# Side-chain replacements in a minibinder for ribose 5-phosphate isomerase B

The starting design is a 77-residue helical minibinder that lays its second and third helices against a bacterial ribose 5-phosphate isomerase B. All structures and binding effects here are computed, not measured.

Target sequence: MTTDRKIAVAADHAGLRLKSVIGEELEALGWRVLDLGTDGPEAVDYPDYGDALAVALGSGEAGCGVLVCGTGIGIAIAANRHPHVRAAVCHDVTTARLARRHNDANVLALGARIVGEQVARDCLRAFLATAYEGGRHDPRVAKLGRPAPGGPREDVADAAV

Starting binder: MSEFERELERLKREMERNLEKGTEEGTDEAVKKLVKIYVLIRRYNPGMSEEELEELLRELAEGFQEFVRLREEARRR

On binder helix 2, Val31, Leu34, Val35 and Tyr38 cover a nonpolar patch formed by target Leu34, Ala52, Val55 and Ala56, with salt bridges on either side. Helix 3 runs past target Gly58, Ser59 and His82. Each trial alters the parent, meaning the best design so far, and is compared with it.

## Trial 1: Leu60→Phe

Leu60, on binder helix 3, has no steady contact with the target. For the Phe variant, predicted affinity rises. The pose shifts and the ring packs against target Ala52 and Val55, suggesting that a larger side chain reaches nonpolar surface that leucine misses. This variant becomes the parent.

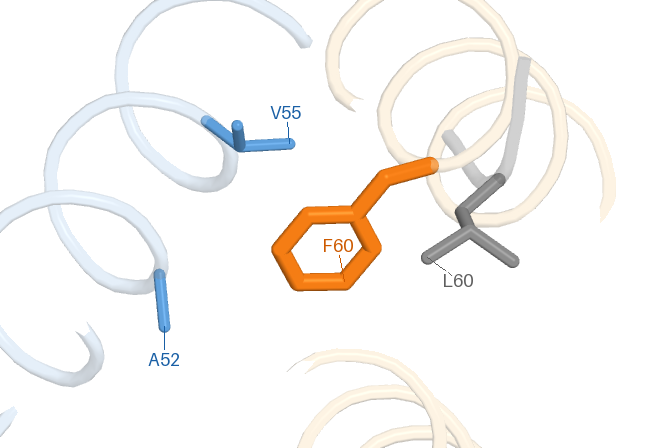
Leu60→Phe beside target Ala52 and Val55, with the old side chain gray, the new one orange and target residues blue. The close-ups each come from a single predicted structure, whose polar contacts are dashed; some don't hold up in repeat predictions, and the text doesn't count them.

## Trial 2: Lys32→Tyr

Lys32, on helix 2, rests against target Asp35. The change seems to hurt modelled binding badly. The variant cannot be placed reliably, so poor accommodation of the bulky ring is only a guess. Lysine stays.

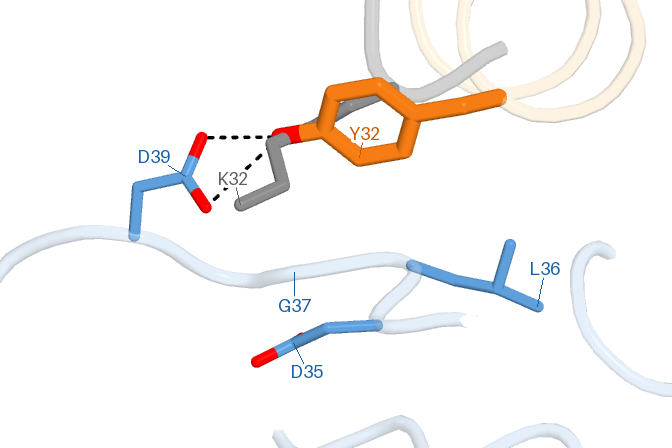
Lys32→Tyr near target Asp35, Leu36, Gly37 and Asp39.

## Trial 3: Val35→Met

Val35, on helix 2, touches target Leu36 and Ala52. Methionine is predicted to make the binder bind far worse. It keeps both contacts, but binder Glu24 and Asp28 lose their packing against target Arg32 and Leu34, respectively. The longer side chain may nudge the helix out of place, and valine is retained.

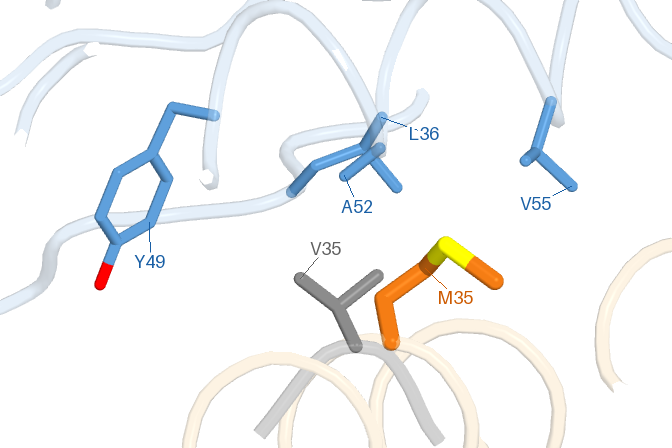
Val35→Met among target Leu36, Tyr49, Ala52 and Val55.

## Trial 4: Gln65→Ile

Gln65, on helix 3, lies against target Ser59. The prediction for isoleucine is a large setback. It touches both Gly58 and Ser59 of the target, but a branched, nonpolar group may suit this polar helix end poorly. The parent keeps glutamine.

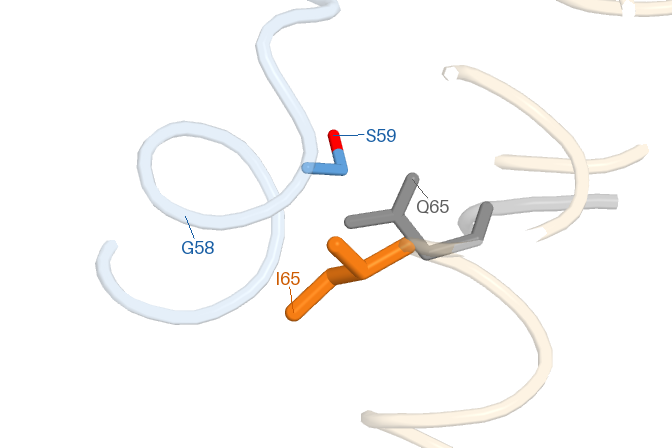
Gln65→Ile beside target Gly58 and Ser59.

## Trial 5: Leu57→Lys

Leu57, on helix 3, contacts target Asp51 and His82. With lysine, binding is expected to persist about unchanged. Lysine still meets target His82 and forms a salt bridge with Asp51, which perhaps only repays the cost of partly burying a charge. Leucine stays.

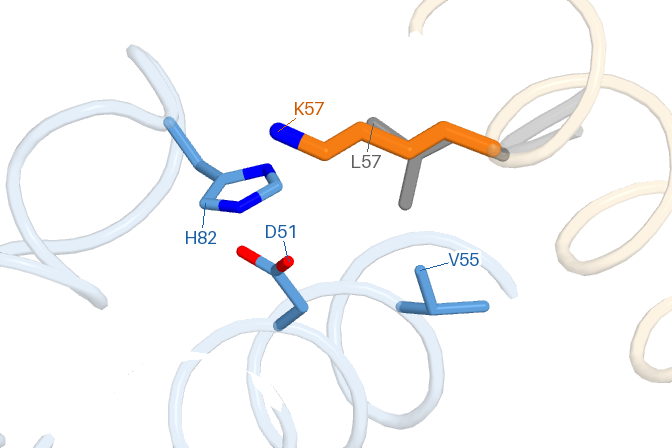
Leu57→Lys with target Asp51, Val55 and His82.

## Trial 6: Val68→Leu

Val68, on helix 3, sits against target Glu61. For the Leu variant, computed affinity falls sharply. The local contact survives, but the distant salt bridge from binder Arg42 to target Asp51 is lost, possibly because the added bulk changes how the binder sits. The replacement is dropped.

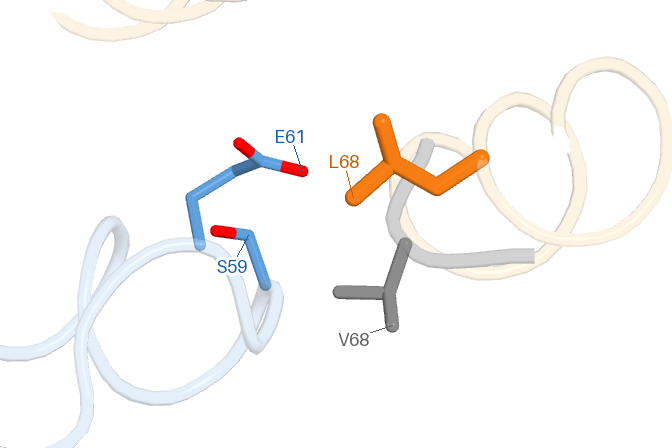
Val68→Leu near target Ser59 and Glu61.

## Trial 7: Lys12→Leu

Lys12 lies on helix 1 and makes no lasting target contact. The change seems to do little to predicted binding. Leucine also stays off the interface, and a new salt bridge from binder Arg75 to target Asp4 brings no evident benefit. The parent is unchanged.

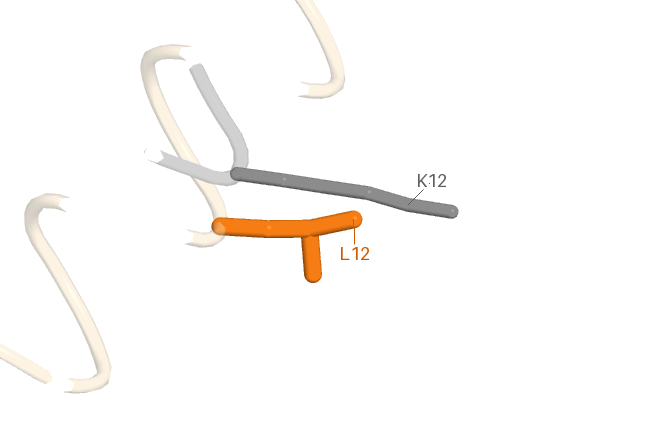
Lys12→Leu, with no target residue close enough to show.

## Trial 8: Lys36→Asn/Arg42→Asp

On helix 2, Lys36 forms a salt bridge with target Asp39, while Arg42 pairs with target Asp48 and Asp51. Together, the replacements make modelled binding far worse. No dependable pose emerges. Removing two positive charges and adding a negative one beside acidic residues is a plausible cause, though the two effects cannot be separated. Neither replacement is kept.

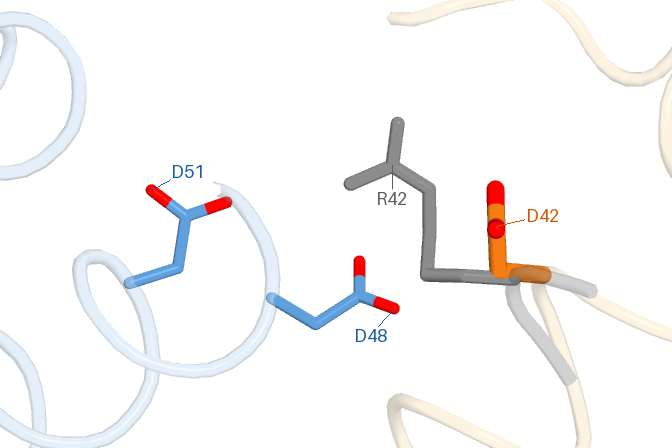
Arg42→Asp with target Asp48 and Asp51.

## Trial 9: Lys32→Asn

Binder Lys32, which leans on target Asp35, now becomes asparagine. In sum, the predicted change is neutral. Asparagine hydrogen-bonds to the backbone of target Asp35, so a small polar group can apparently stand in for the charge. The parent retains lysine.

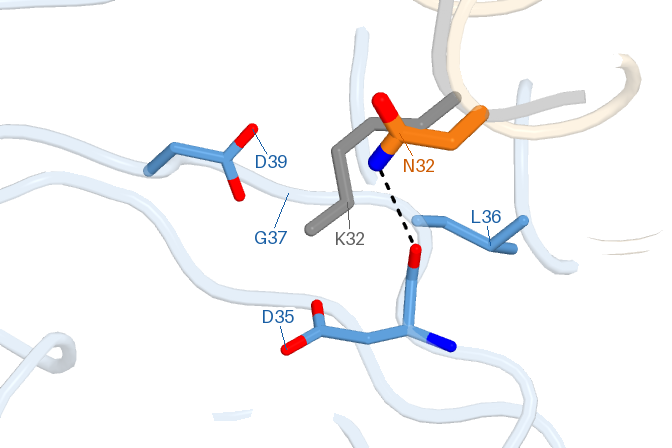
Lys32→Asn beside target Asp35, Leu36, Gly37 and Asp39.

## Trial 10: Phe60→Val

Binder Phe60 covers target Ala52 and Val55. For the Val variant, binding is expected to deteriorate greatly. Valine, like the original leucine, makes no steady contact, supporting the idea that reach matters here. Phenylalanine stays.

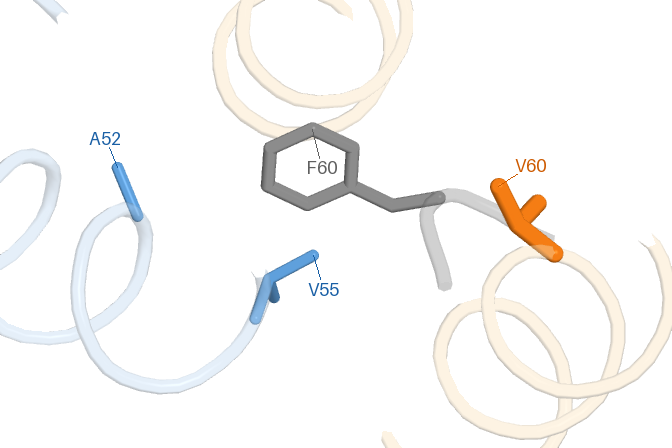
Phe60→Val opposite target Ala52 and Val55.

## Trial 11: Arg43→Asp/Ala61→Ser

Arg43, on helix 2, only grazes target Ala43 and Val44, and Ala61, on helix 3, just brushes target Val55. For the double variant, predicted affinity rises. Binder Asp43 has no persistent partner, while Ser61 settles against target Gly58. Serine may suit that helix end, but neither replacement is tested alone. Both enter the parent.

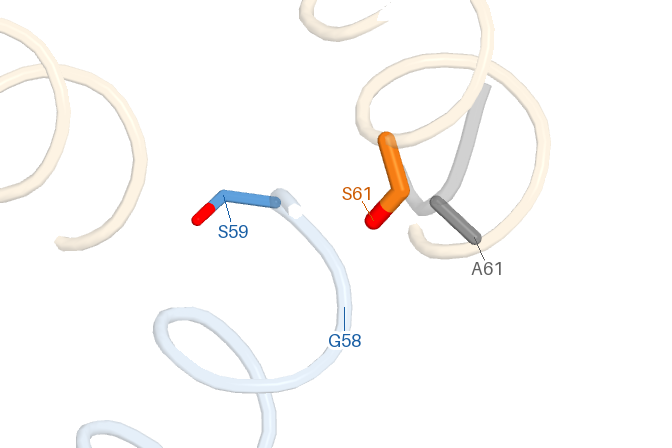
Ala61→Ser beside target Gly58 and Ser59.

## Trial 12: Phe64→Ile/Gln65→Lys

On helix 3, Phe64 contacts target Ser59 and Glu61, while Gln65 touches target Ser59 and hydrogen-bonds to the Gly58 backbone. The pair seems to hurt computed binding severely. Isoleucine keeps only the Glu61 contact and lysine only Ser59. Binder Glu54 and Leu57 also part from target Pro83 and Val55, respectively. Looser packing and the missing hydrogen bond may both contribute. The pair is dropped.

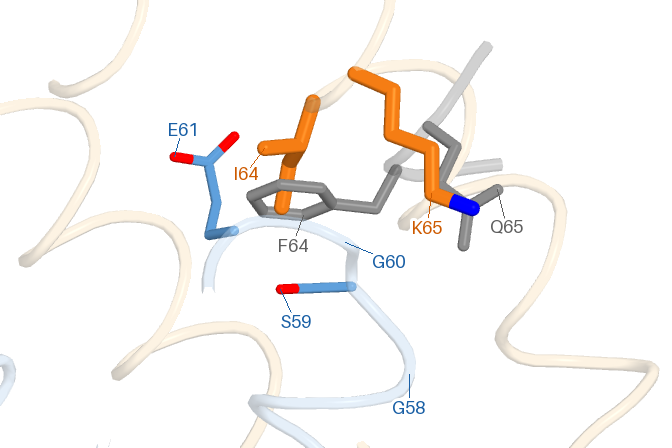
Phe64→Ile/Gln65→Lys along target Gly58 to Glu61.

## Trial 13: Glu54→Lys/Phe64→Met

Glu54, on helix 3, hydrogen-bonds to target His82 and touches Pro83; binder Phe64 rests on target Ser59 and Glu61. These replacements are predicted to make the binder bind far worse. Lysine loses both partners and merely skims target Glu154, while methionine meets target Gly58 and Ser59. Either the charge reversal or the loss of the ring could be responsible. The parent stands.

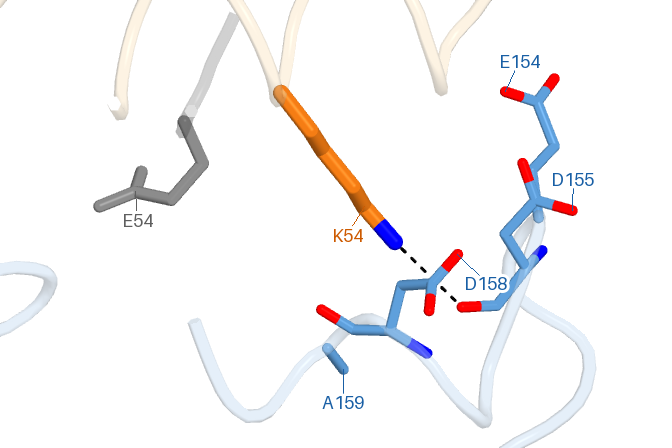
Glu54→Lys with target Glu154, Asp155, Asp158 and Ala159.

## Trial 14: Val39→Leu

Val39, on helix 2, lacks a steady target partner. The computed verdict on leucine is an improvement. It packs against target Asp48, probably thanks to its extra length. Binder Ser61 also gains a hydrogen bond to the target Gly58 backbone, although binder Phe64 leaves target Glu61. Leucine is carried forward.

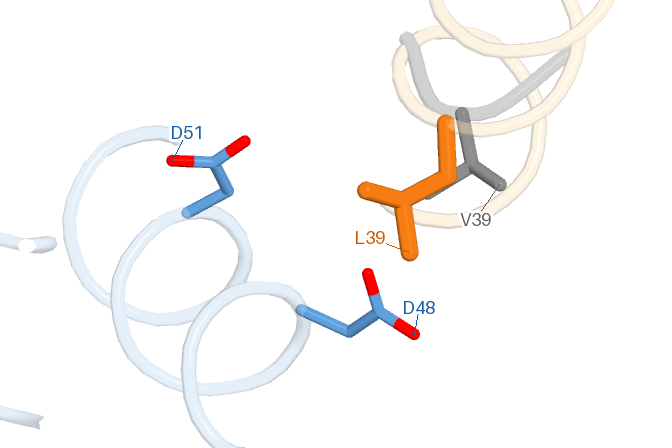
Val39→Leu near target Asp48 and Asp51.

## Trial 15: Glu50→Arg

Glu50, on helix 3, forms a salt bridge with target Arg81. With arginine, modelled binding remains much the same. Two positive charges now sit close together, so the contacts do not explain this tolerance. Glutamate stays.

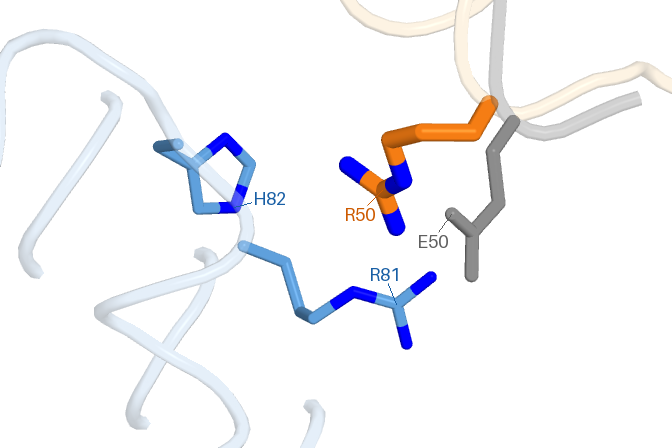
Glu50→Arg beside target Arg81 and His82.

## Trial 16: Glu25→Asp

Glu25, on helix 2, makes only glancing contact with target Arg32. For the Asp variant, predicted affinity stays level. Aspartate forms a salt bridge with that arginine, perhaps adding little because binder Glu24 and Asp28 already engage it. The replacement is not adopted.

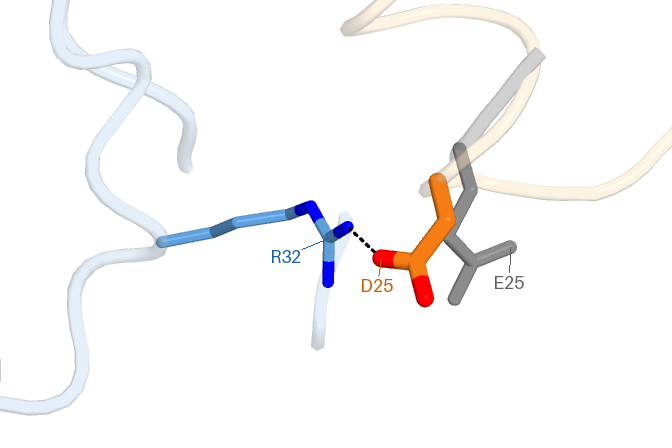
Glu25→Asp with target Arg32.

## Trial 17: Arg42→Phe

Binder Arg42 bridges to target Asp48 and Asp51. The change seems to weaken predicted binding greatly. Phenylalanine finds no stable contact, the pose shifts, and binder Glu50 and Glu54 lose their links to target Arg81 and His82. The arginine's charge probably helps orient the whole binder, and it is retained.

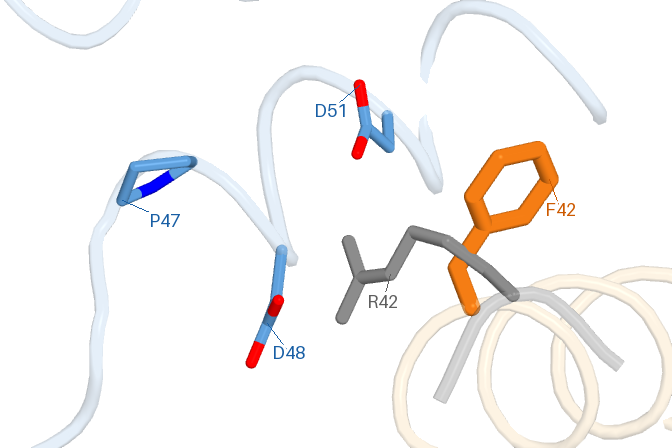
Arg42→Phe near target Pro47, Asp48 and Asp51.

## The final design

The best design carries Val39→Leu/Arg43→Asp/Leu60→Phe/Ala61→Ser. It is predicted to bind far better than the start, with a confidently modelled interface.

Final binder: MSEFERELERLKREMERNLEKGTEEGTDEAVKKLVKIYLLIRDYNPGMSEEELEELLREFSEGFQEFVRLREEARRR

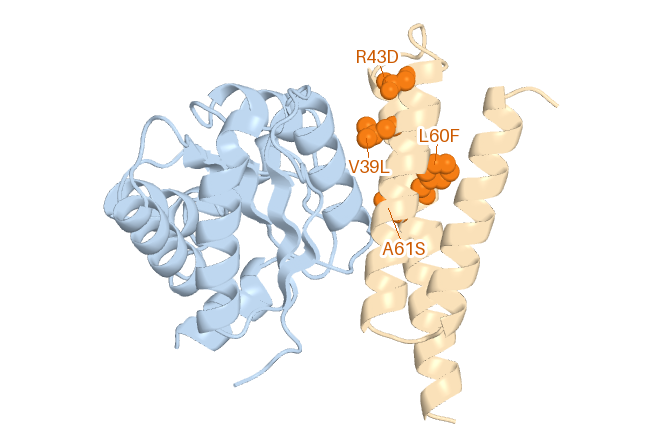
The final complex, with the target pale blue, the binder pale orange and the replaced side chains as orange spheres.

## What this target wants

The predictions favor a nonpolar center, with binder Val31, Leu34, Val35, Tyr38 and Leu57 over the patch around target Val55. They prefer leucine to valine at binder position 39, and phenylalanine to smaller residues at 60, although that ring is not among the final design's steady contacts.

Around this center, they favor a positive binder Arg42 for target Asp48 and Asp51. The best design also keeps acidic Glu24 and Asp28 for target Lys6 and Arg32, and Glu54 for target His82. Its polar Ser61 and Gln65 hydrogen-bond to the target Gly58 backbone, while its Phe64 covers target Ser59.

The predictions argue against removing the charge at binder position 42, lengthening the valines at 35 and 68, or placing tyrosine at 32 or isoleucine at 65. They also disfavor the tested replacements of Phe64 together with Glu54 or Gln65. An extra salt bridge, as at binder position 25 or 57, need not improve predicted binding.